The target was a VRR-NUC domain-containing protein from Pseudomonadota, possibly a single domain of it, and the binder was a 121-residue nanobody. Structures and binding outcomes were all predictions, with no measurements behind them.

Target sequence: MENIVKLIEQTAVPGTVIPKPKARGDFIVKGWGRRRGERALVYKIPNHNDERKPYEKGITESEWVAAHNRLNEAGDVTREWFRCALTQCNAEGSCNFTTIGGVFELLGAARYAERGTYVKV

Starting nanobody, numbered sequentially along the chain: QVQLQESGGGLVQAGGSLRLSCAASGRISLINLMGWYRQAPGKERELVATITRPGYTNYADSVRGRFTIARDNAKNTVYLQMNSLNPEDTAVYYCNAVKFDFDSGPLDDYWGQGTQVTVSS

Computed backbone of the complex, before any changes:
């Protein structure tokens, strides 16, 4: 298990509120599940039509590693990079981009700089 | 190396309060996450509370609203304020610190030796 994934596992425990720049309601870590054949961090998204049935999305271990590598190599993660590099993650849900950024903010690895951009701290 | 020194444990009556402290010393740069875990006899060690370097907190459901974690960066110390204690809170409480270098990738876990908290009826 890659060290960034281990840190995420220890930090983003079930019930963790994920920082989001302009979200209505809380995006909350559910725990680890499976997506795209891998272990994935699964989180709940507010369903304003039925609060008992939140939406769920997931970001896989390999997707976390790719995002961490991008942050280190480029100094940022951008929505354009996300759409081109993590196509299956984006196809599951475009909000996975701001979840990646929000978790990196929890870790102190990045901060929200502007729409579509998190910069390395 | 990081050394963790716990203090503040003891015997307290149900309904009472106790404050645990954990001072970190040594090579303390890059500590990303600090927290408290507890282990009752015959049970697995469980998460109680965590705080990230930027100050994001998380709590186990069983302690939410009763316990508060805080971090004093000047003293490199984390505190756990425990209010409204009940006998089910009886355990050895362990301080944990996670050190992670985002650039180079090593991750190190450090644990204190534990401090006993006993809540009597």
């Amino acid at each position: 298990m890659e060290n960034i994934v281990k840190l995420i596992e220890q930090t983003a425990v079930p019930g963790t509120v994920i920082p989001k720049p302009k979200a209505r309601g809380d995006f909350i870590v559910k725990g680890w599940g499976r997506r795209r054949g891998e272990r994935a961090l699964v989180y709940k998204i507010p369903n304003h039509n039925d609060e008992r049935k939140p939406y769920e999305k997931g970001i896989t271990e390999s997707e976390w590693v790719a995002a961490h590598n991008r942050l280190n190599e480029a100094g940022d993660v951008t929505r354009e990079w996300f759409r081109c590099a993590l196509t299956q993650c984006n196809a599951e849900g475009s909000c996975n981009f701001t979840t990646i950024g929000g978790v990196f903010e929890l870790l102190g690895a990045a901060r929200y700089a502007e729409r579509g951009t998190y910069v390395k701290v | 190396q990081v050394q963790l020194q716990e203090s503040g444990g003891g015997l307290v009556q149900a309904g009472g309060s106790l404050r645990l402290s954990c001072a970190a010393s040594g090579r303390i740069s890059l500590i990303n996450l600090m927290g408290w875990y507890r282990q009752a006899p015959g049970k697995e060690r469980e998460l109680v509370a965590t705080i990230t370097r930027p100050g994001y907190t998380n709590y186990a459901d069983s302690v939410r609203g009763r316990f508060t974690i805080a971090r004093d960066n000047a003293k490199n110390t984390v505190y756990l304020q425990m209010n409204s204690l009940n006998p089910e809170d009886t355990a050895v409480y362990y301080c944990n610190a996670v050190k992670f270098d985002f650039d180079s990738g090593p991750l190190d876990d450090y644990w204190g030796q534990g401090t006993q908290v006993t809540v009597s009826s």

The nanobody sat across several target helices and neighboring loops. In CDR3, F100 rested against target N3, I4, L7 and H68. Binder F102 met target I4, L7, L107 and A109, and its backbone hydrogen-bonded to H68 and N72. Binder D103 formed a salt bridge with target K120, binder L107 lay along target N3, K6 and L7, and binder D109 hydrogen-bonded to target Q10.

In CDR1, L33 covered target Q10 and T11. In CDR2, T52 hydrogen-bonded to the backbone of target L106, P54 met target G108, Y56 lay against target P19 and L106, and N58 engaged target V13 and T16. Framework L47 also touched target V13.

Each mutant was built on and compared with the reference, the best design up to that point. All edits were to the binder.

## Mutant 1

Y56L + L107F was predicted to bind much more weakly. It could not be placed reliably on the target. The edits removed the ring beside target P19 and L106 and added one beside target N3, K6 and L7, and their effects could not be separated.

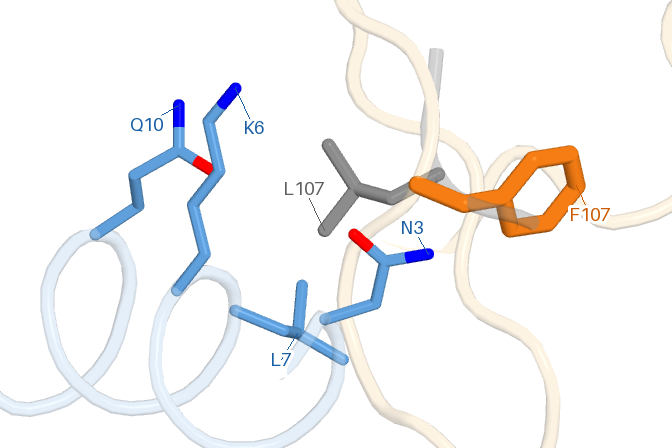
L107F laid onto the earlier design's pose near target N3, K6, L7 and Q10, with the old side chain gray, the new one orange and target residues blue. Throughout, dashed lines are the polar contacts of just the one model drawn; the text follows the consensus of the predictions, so the two can differ.

## Mutant 2

The calculation strongly disfavored Y56I + F100W + P106Y. No dependable pose emerged. Binder Y56 again lost its ring, while bulkier residues replaced F100, by target I4, L7 and H68, and P106, which had only grazed target N3. Lost contact or crowding could have been responsible.

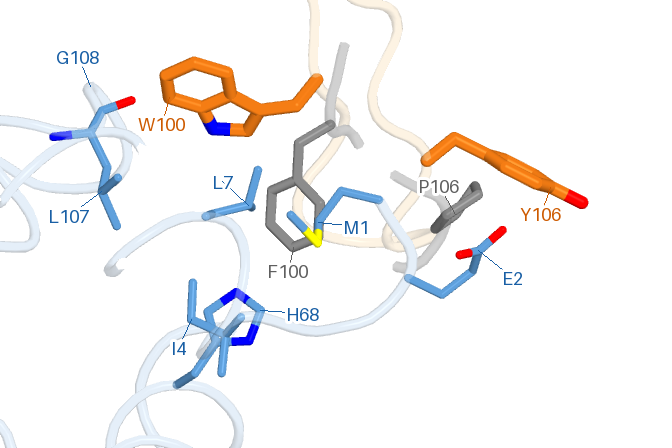
F100W and P106Y among target residues including I4, L7, H68 and L107.

## Mutant 3

L33T alone was predicted to bind far more weakly. The leucine had covered target Q10 and T11, and without it the pose became uncertain. Threonine is shorter and more polar, so it probably could not supply the same nonpolar cover for this helix.

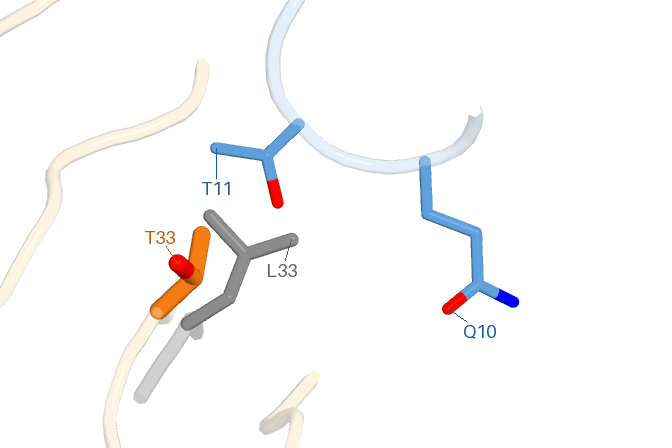
L33T beside target Q10 and T11.

## Mutant 4

N32T was favored by the calculation and became the reference. Both side chains at this CDR1 position only brushed target L7 and L107, so the contacts did not explain the gain. Threonine's methyl group may have suited those leucines better than an amide did.

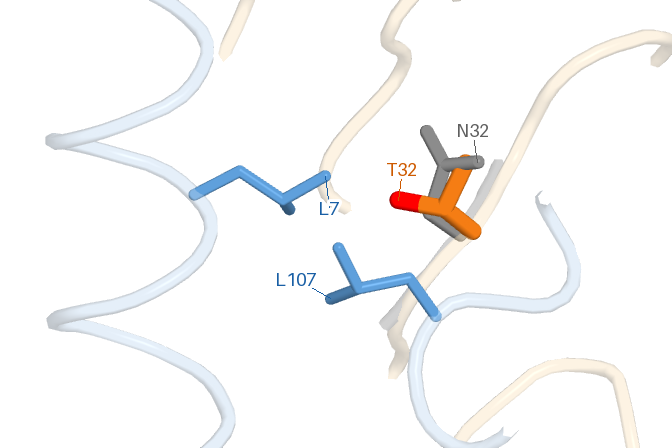
N32T near target L7 and L107.

## Mutant 5

With Y56E, predicted binding was much weaker. The model found no reliable pose. Tyrosine had offered a broad ring to target P19 and L106, whereas glutamate brought a charge to that nonpolar patch. Loss of the ring was a plausible cause, and one shared with mutants 1 and 2.

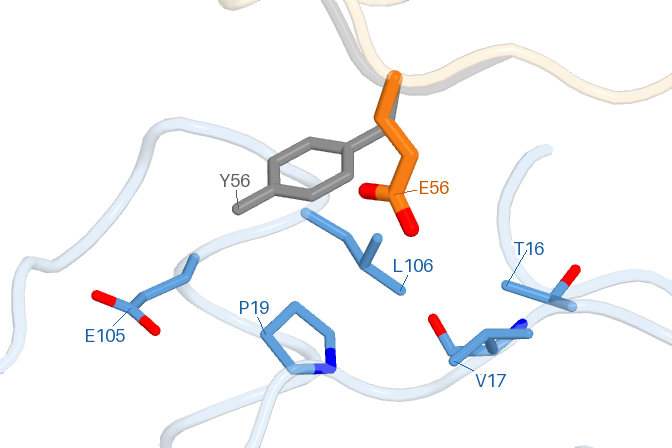
Y56E laid onto the earlier design's pose near target T16, V17, P19 and L106.

## Mutant 6

F102R was strongly disfavored by the calculation. Its placement was uncertain. The phenylalanine had nestled among target I4, L107 and A109, and a flexible, charged arginine was presumably a poor substitute there, especially with target K120 nearby.

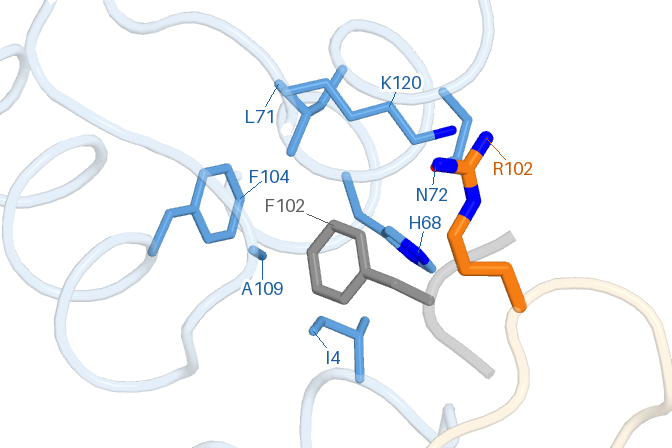
F102R laid onto the earlier design's pose near target I4, H68, N72, A109 and K120.

## Mutant 7

F102L was also predicted to bind much more weakly. It gave no trustworthy pose despite keeping a hydrophobic side chain. This suggested that the ring's size and flat shape mattered, perhaps also for positioning the backbone that bonded to target H68 and N72.

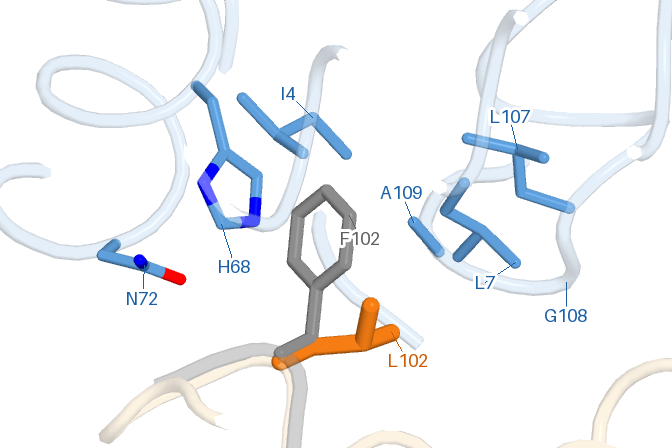
F102L among target I4, L7, H68, N72, L107 and A109.

## Mutant 8

I31M + K99H + S104T was predicted to bind more tightly, and all three edits were carried forward. Binder positions 31 and 99 had no persistent target contact before or after, and position 104 lost a faint touch on target N72. Binder T32, however, settled against target L7. The gain may have come indirectly through loop shape, and no single edit could be credited.

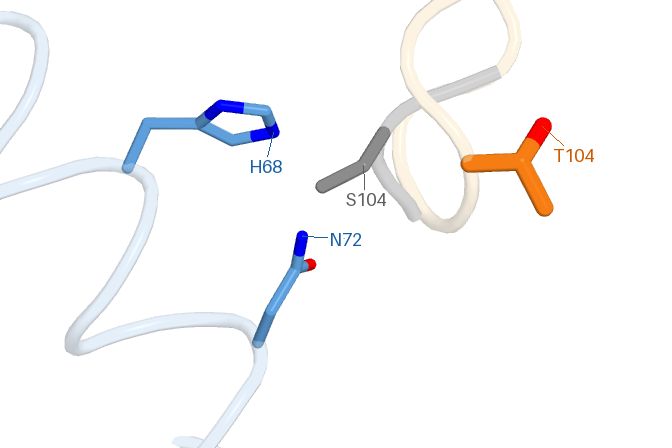
S104T near target H68 and N72.

## Mutant 9

P54A + G105S + P106R left predicted binding about the same, so the reference stayed. Binder A54 gave up proline's contact with target G108, but binder R53 gained a hydrogen bond to that residue's backbone. Binder S105 kept the backbone bond to target N3, which R106 only grazed, and binder D109 lost its bond to target Q10. Gains and losses may have balanced.

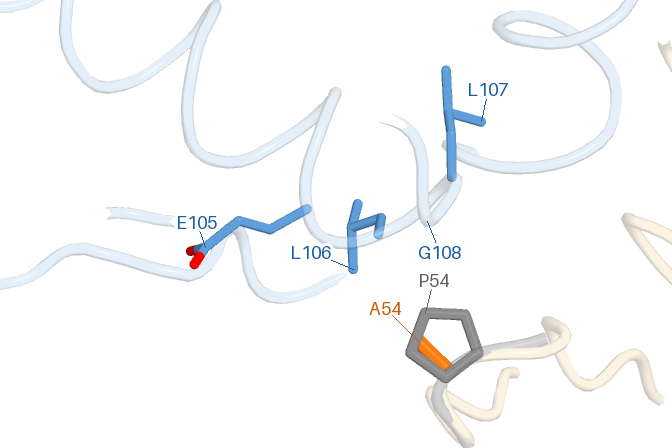
P54A beside target E105, L106, L107 and G108.

## Mutant 10

The calculation heavily disfavored M31P + L107E. Binder position 31 still had no lasting contact, but the glutamate abandoned target N3, K6 and L7. Binder G105 lost its bond to target N3 and binder L47 left target V13, despite new contacts elsewhere along CDR3. A charge probably suited the surface around target L7 poorly, though proline might also have distorted CDR1.

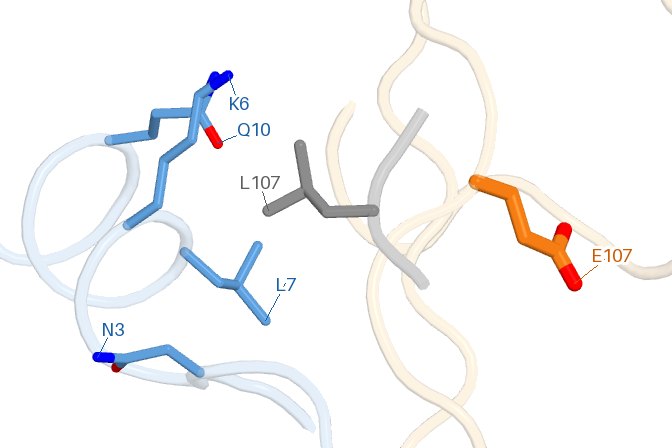
L107E near target N3, K6, L7 and Q10.

## Mutant 11

F102Y + G105R + D109L was predicted to bind far more weakly. No convincing pose was found. The edits added a hydroxyl to the ring among the target's nonpolar residues, replaced a flexible glycine bonded to target N3, and removed a polar partner of target Q10. Any of these could have contributed.

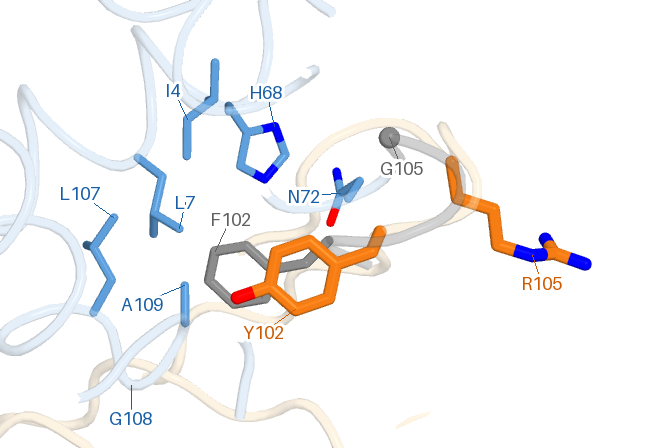
F102Y and G105R with target residues including I4, L7, H68, N72 and L107.

## Mutant 12

L107Y made little difference to predicted binding and was not kept. The tyrosine retained the contacts with target N3, K6 and L7 and added a hydrogen bond to target Q10, which also swapped binder D109 for binder N96 as a partner. A ring evidently fitted here, hinting that Y56L was the larger problem in mutant 1.

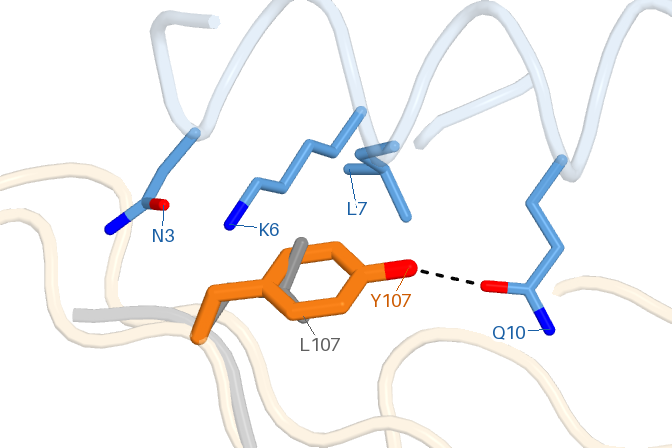
L107Y beside target N3, K6, L7 and Q10.

## Mutant 13

The calculation favored P106V + D109N, which became the reference. Binder V106, like the proline, only skimmed target N3. Binder N109 no longer hydrogen-bonded to target Q10, binder N96 took over that role, and binder L107 lost contact with target K6. A similar handover at Q10 had brought no gain in mutant 12, so the contacts left the improvement unexplained.

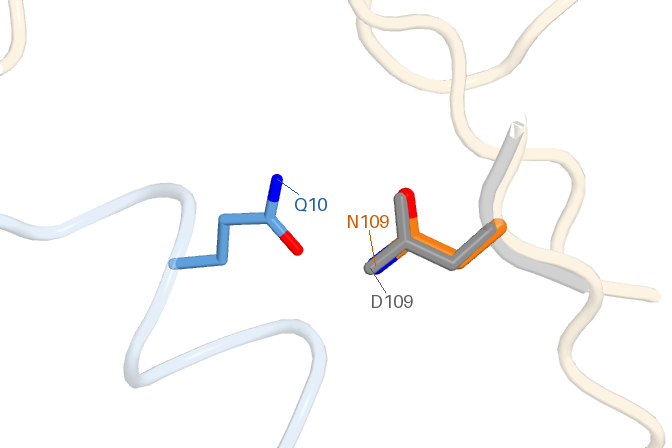
D109N near target Q10.

## Mutant 14

For T32L + T52L + Y56I, the prediction was much weaker binding. Binder L32 reached target L107 as well as L7, but CDR2 loosened. Binder L52, lacking a hydroxyl, lost the bond to the backbone of target L106 and met T11 instead. Binder I56 left target P19 and only brushed L106. Binder L47, P54 and N58 lost contacts too, so the CDR2 edits were the likelier cause.

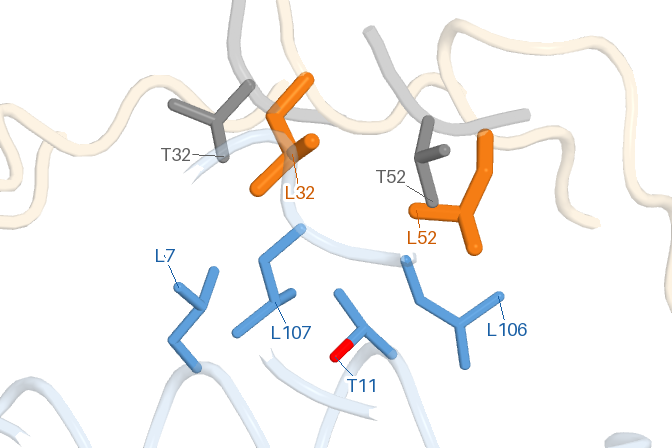
T32L and T52L with target L7, T11, L106 and L107.

## Mutant 15

T52I + N58K + F100Y was strongly disfavored by the calculation. Binder I52 still touched target L106 but lost the bond to its backbone. Binder K58 kept target V13 but lacked asparagine's bonds to T16 and the T11 backbone. Binder Y100 stayed against target N3, I4 and L7 and hydrogen-bonded to H68. Binder Y56 gained contacts, while L47, P54 and N96 lost theirs. Disrupted CDR2 hydrogen bonding seemed the best explanation, though no edit was isolated.

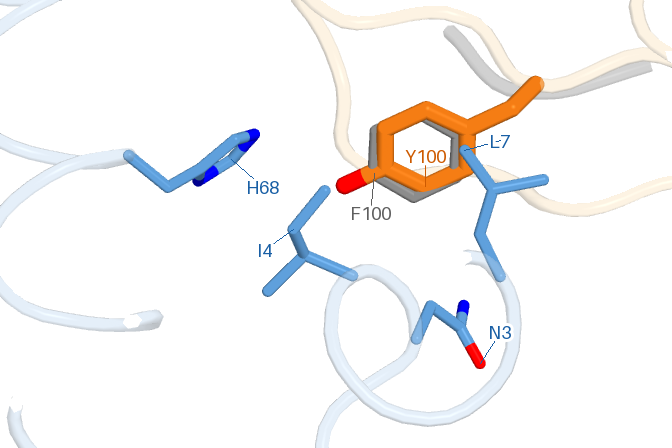
F100Y among target N3, I4, L7 and H68.

## Mutant 16

Predicted binding was essentially unchanged by L107I, and the reference was retained. Isoleucine covered target N3 and L7 as leucine had, and binder N109 gained a hydrogen bond to target Q10. The position appeared to accept varied hydrophobic shapes.

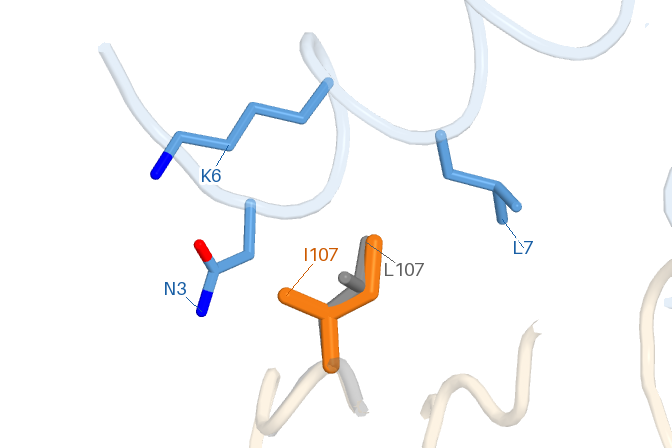
L107I beside target N3, K6 and L7.

## Mutant 17

T32Y + F100K + V106H was predicted to bind much more weakly. It could not be positioned with confidence. A charged lysine in place of the ring against target I4 and L7 was a likely liability, but the larger residues at binder position 32, by target L7, and 106, by target N3, could also have interfered.

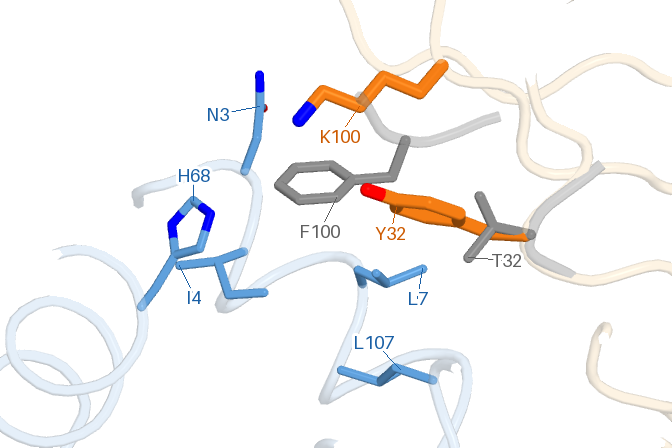
F100K and T32Y laid onto the earlier design's pose near target N3, I4, L7, H68 and L107.

## Mutant 18

L33S + F102L was disfavored by the calculation. Binder S33 lost contact with target Q10 and T11. Binder L102 left target L7 and L107 for H68, L71 and K120, keeping A109 and the backbone bond to H68 but not the one to N72. Both smaller side chains seemed to leave helical surface uncovered. The penalty was milder than for L33T or F102L alone on earlier references, which the contacts did not explain.

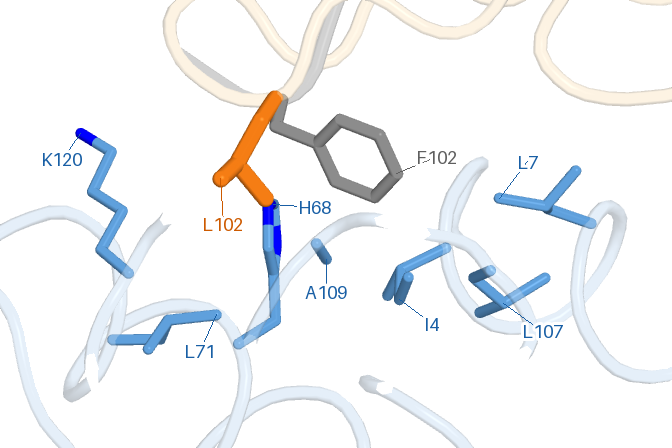
F102L among target L7, H68, L71, L107, A109 and K120.

## The final design and the target's preferences

Mutant 13 was the best design overall, carrying I31M + N32T + K99H + S104T + P106V + D109N. It had a confidently modelled interface and was predicted to bind much more tightly than the start.

Final nanobody: QVQLQESGGGLVQAGGSLRLSCAASGRISLMTLMGWYRQAPGKERELVATITRPGYTNYADSVRGRFTIARDNAKNTVYLQMNSLNPEDTAVYYCNAVHFDFDTGVLDNYWGQGTQVTVSS

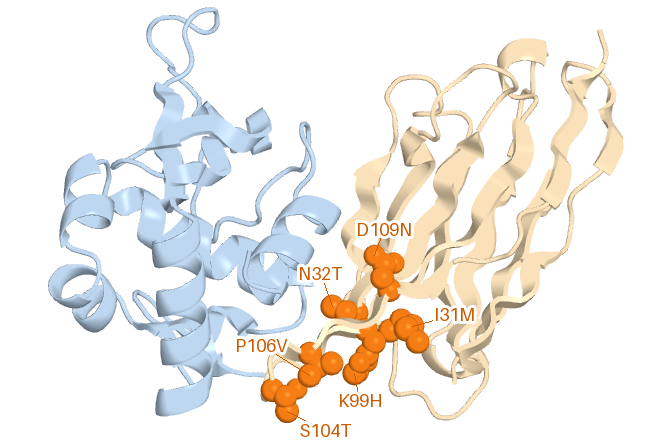
The final complex, with the target pale blue, the binder pale orange and side chains that differ from the start as orange spheres.

The predictions favored keeping the central contacts and adjusting their surroundings. Single edits best supported binder F102 against the target's L7, L107 and A109, binder Y56 against target P19 and L106, and binder L33 over target Q10 and T11. These sites appeared to need two aromatic rings and a full-sized aliphatic side chain, respectively.

Combined edits gave less direct support for binder F100 against target I4, L7 and H68, and for compact hydrogen-bonding residues at binder T52 and N58, serving target L106, T11 and T16. The salt bridge from binder D103 to target K120 persisted but was never tested. Binder position 107 accepted leucine, isoleucine or tyrosine, and threonine was preferred to asparagine at position 32.

The predictions argued against putting charges on the target's nonpolar patches, shrinking binder L33, Y56 or F102, or trading CDR2 hydrogen bonds for hydrophobic bulk. Extra hydrogen bonds to target Q10 brought no clear reward.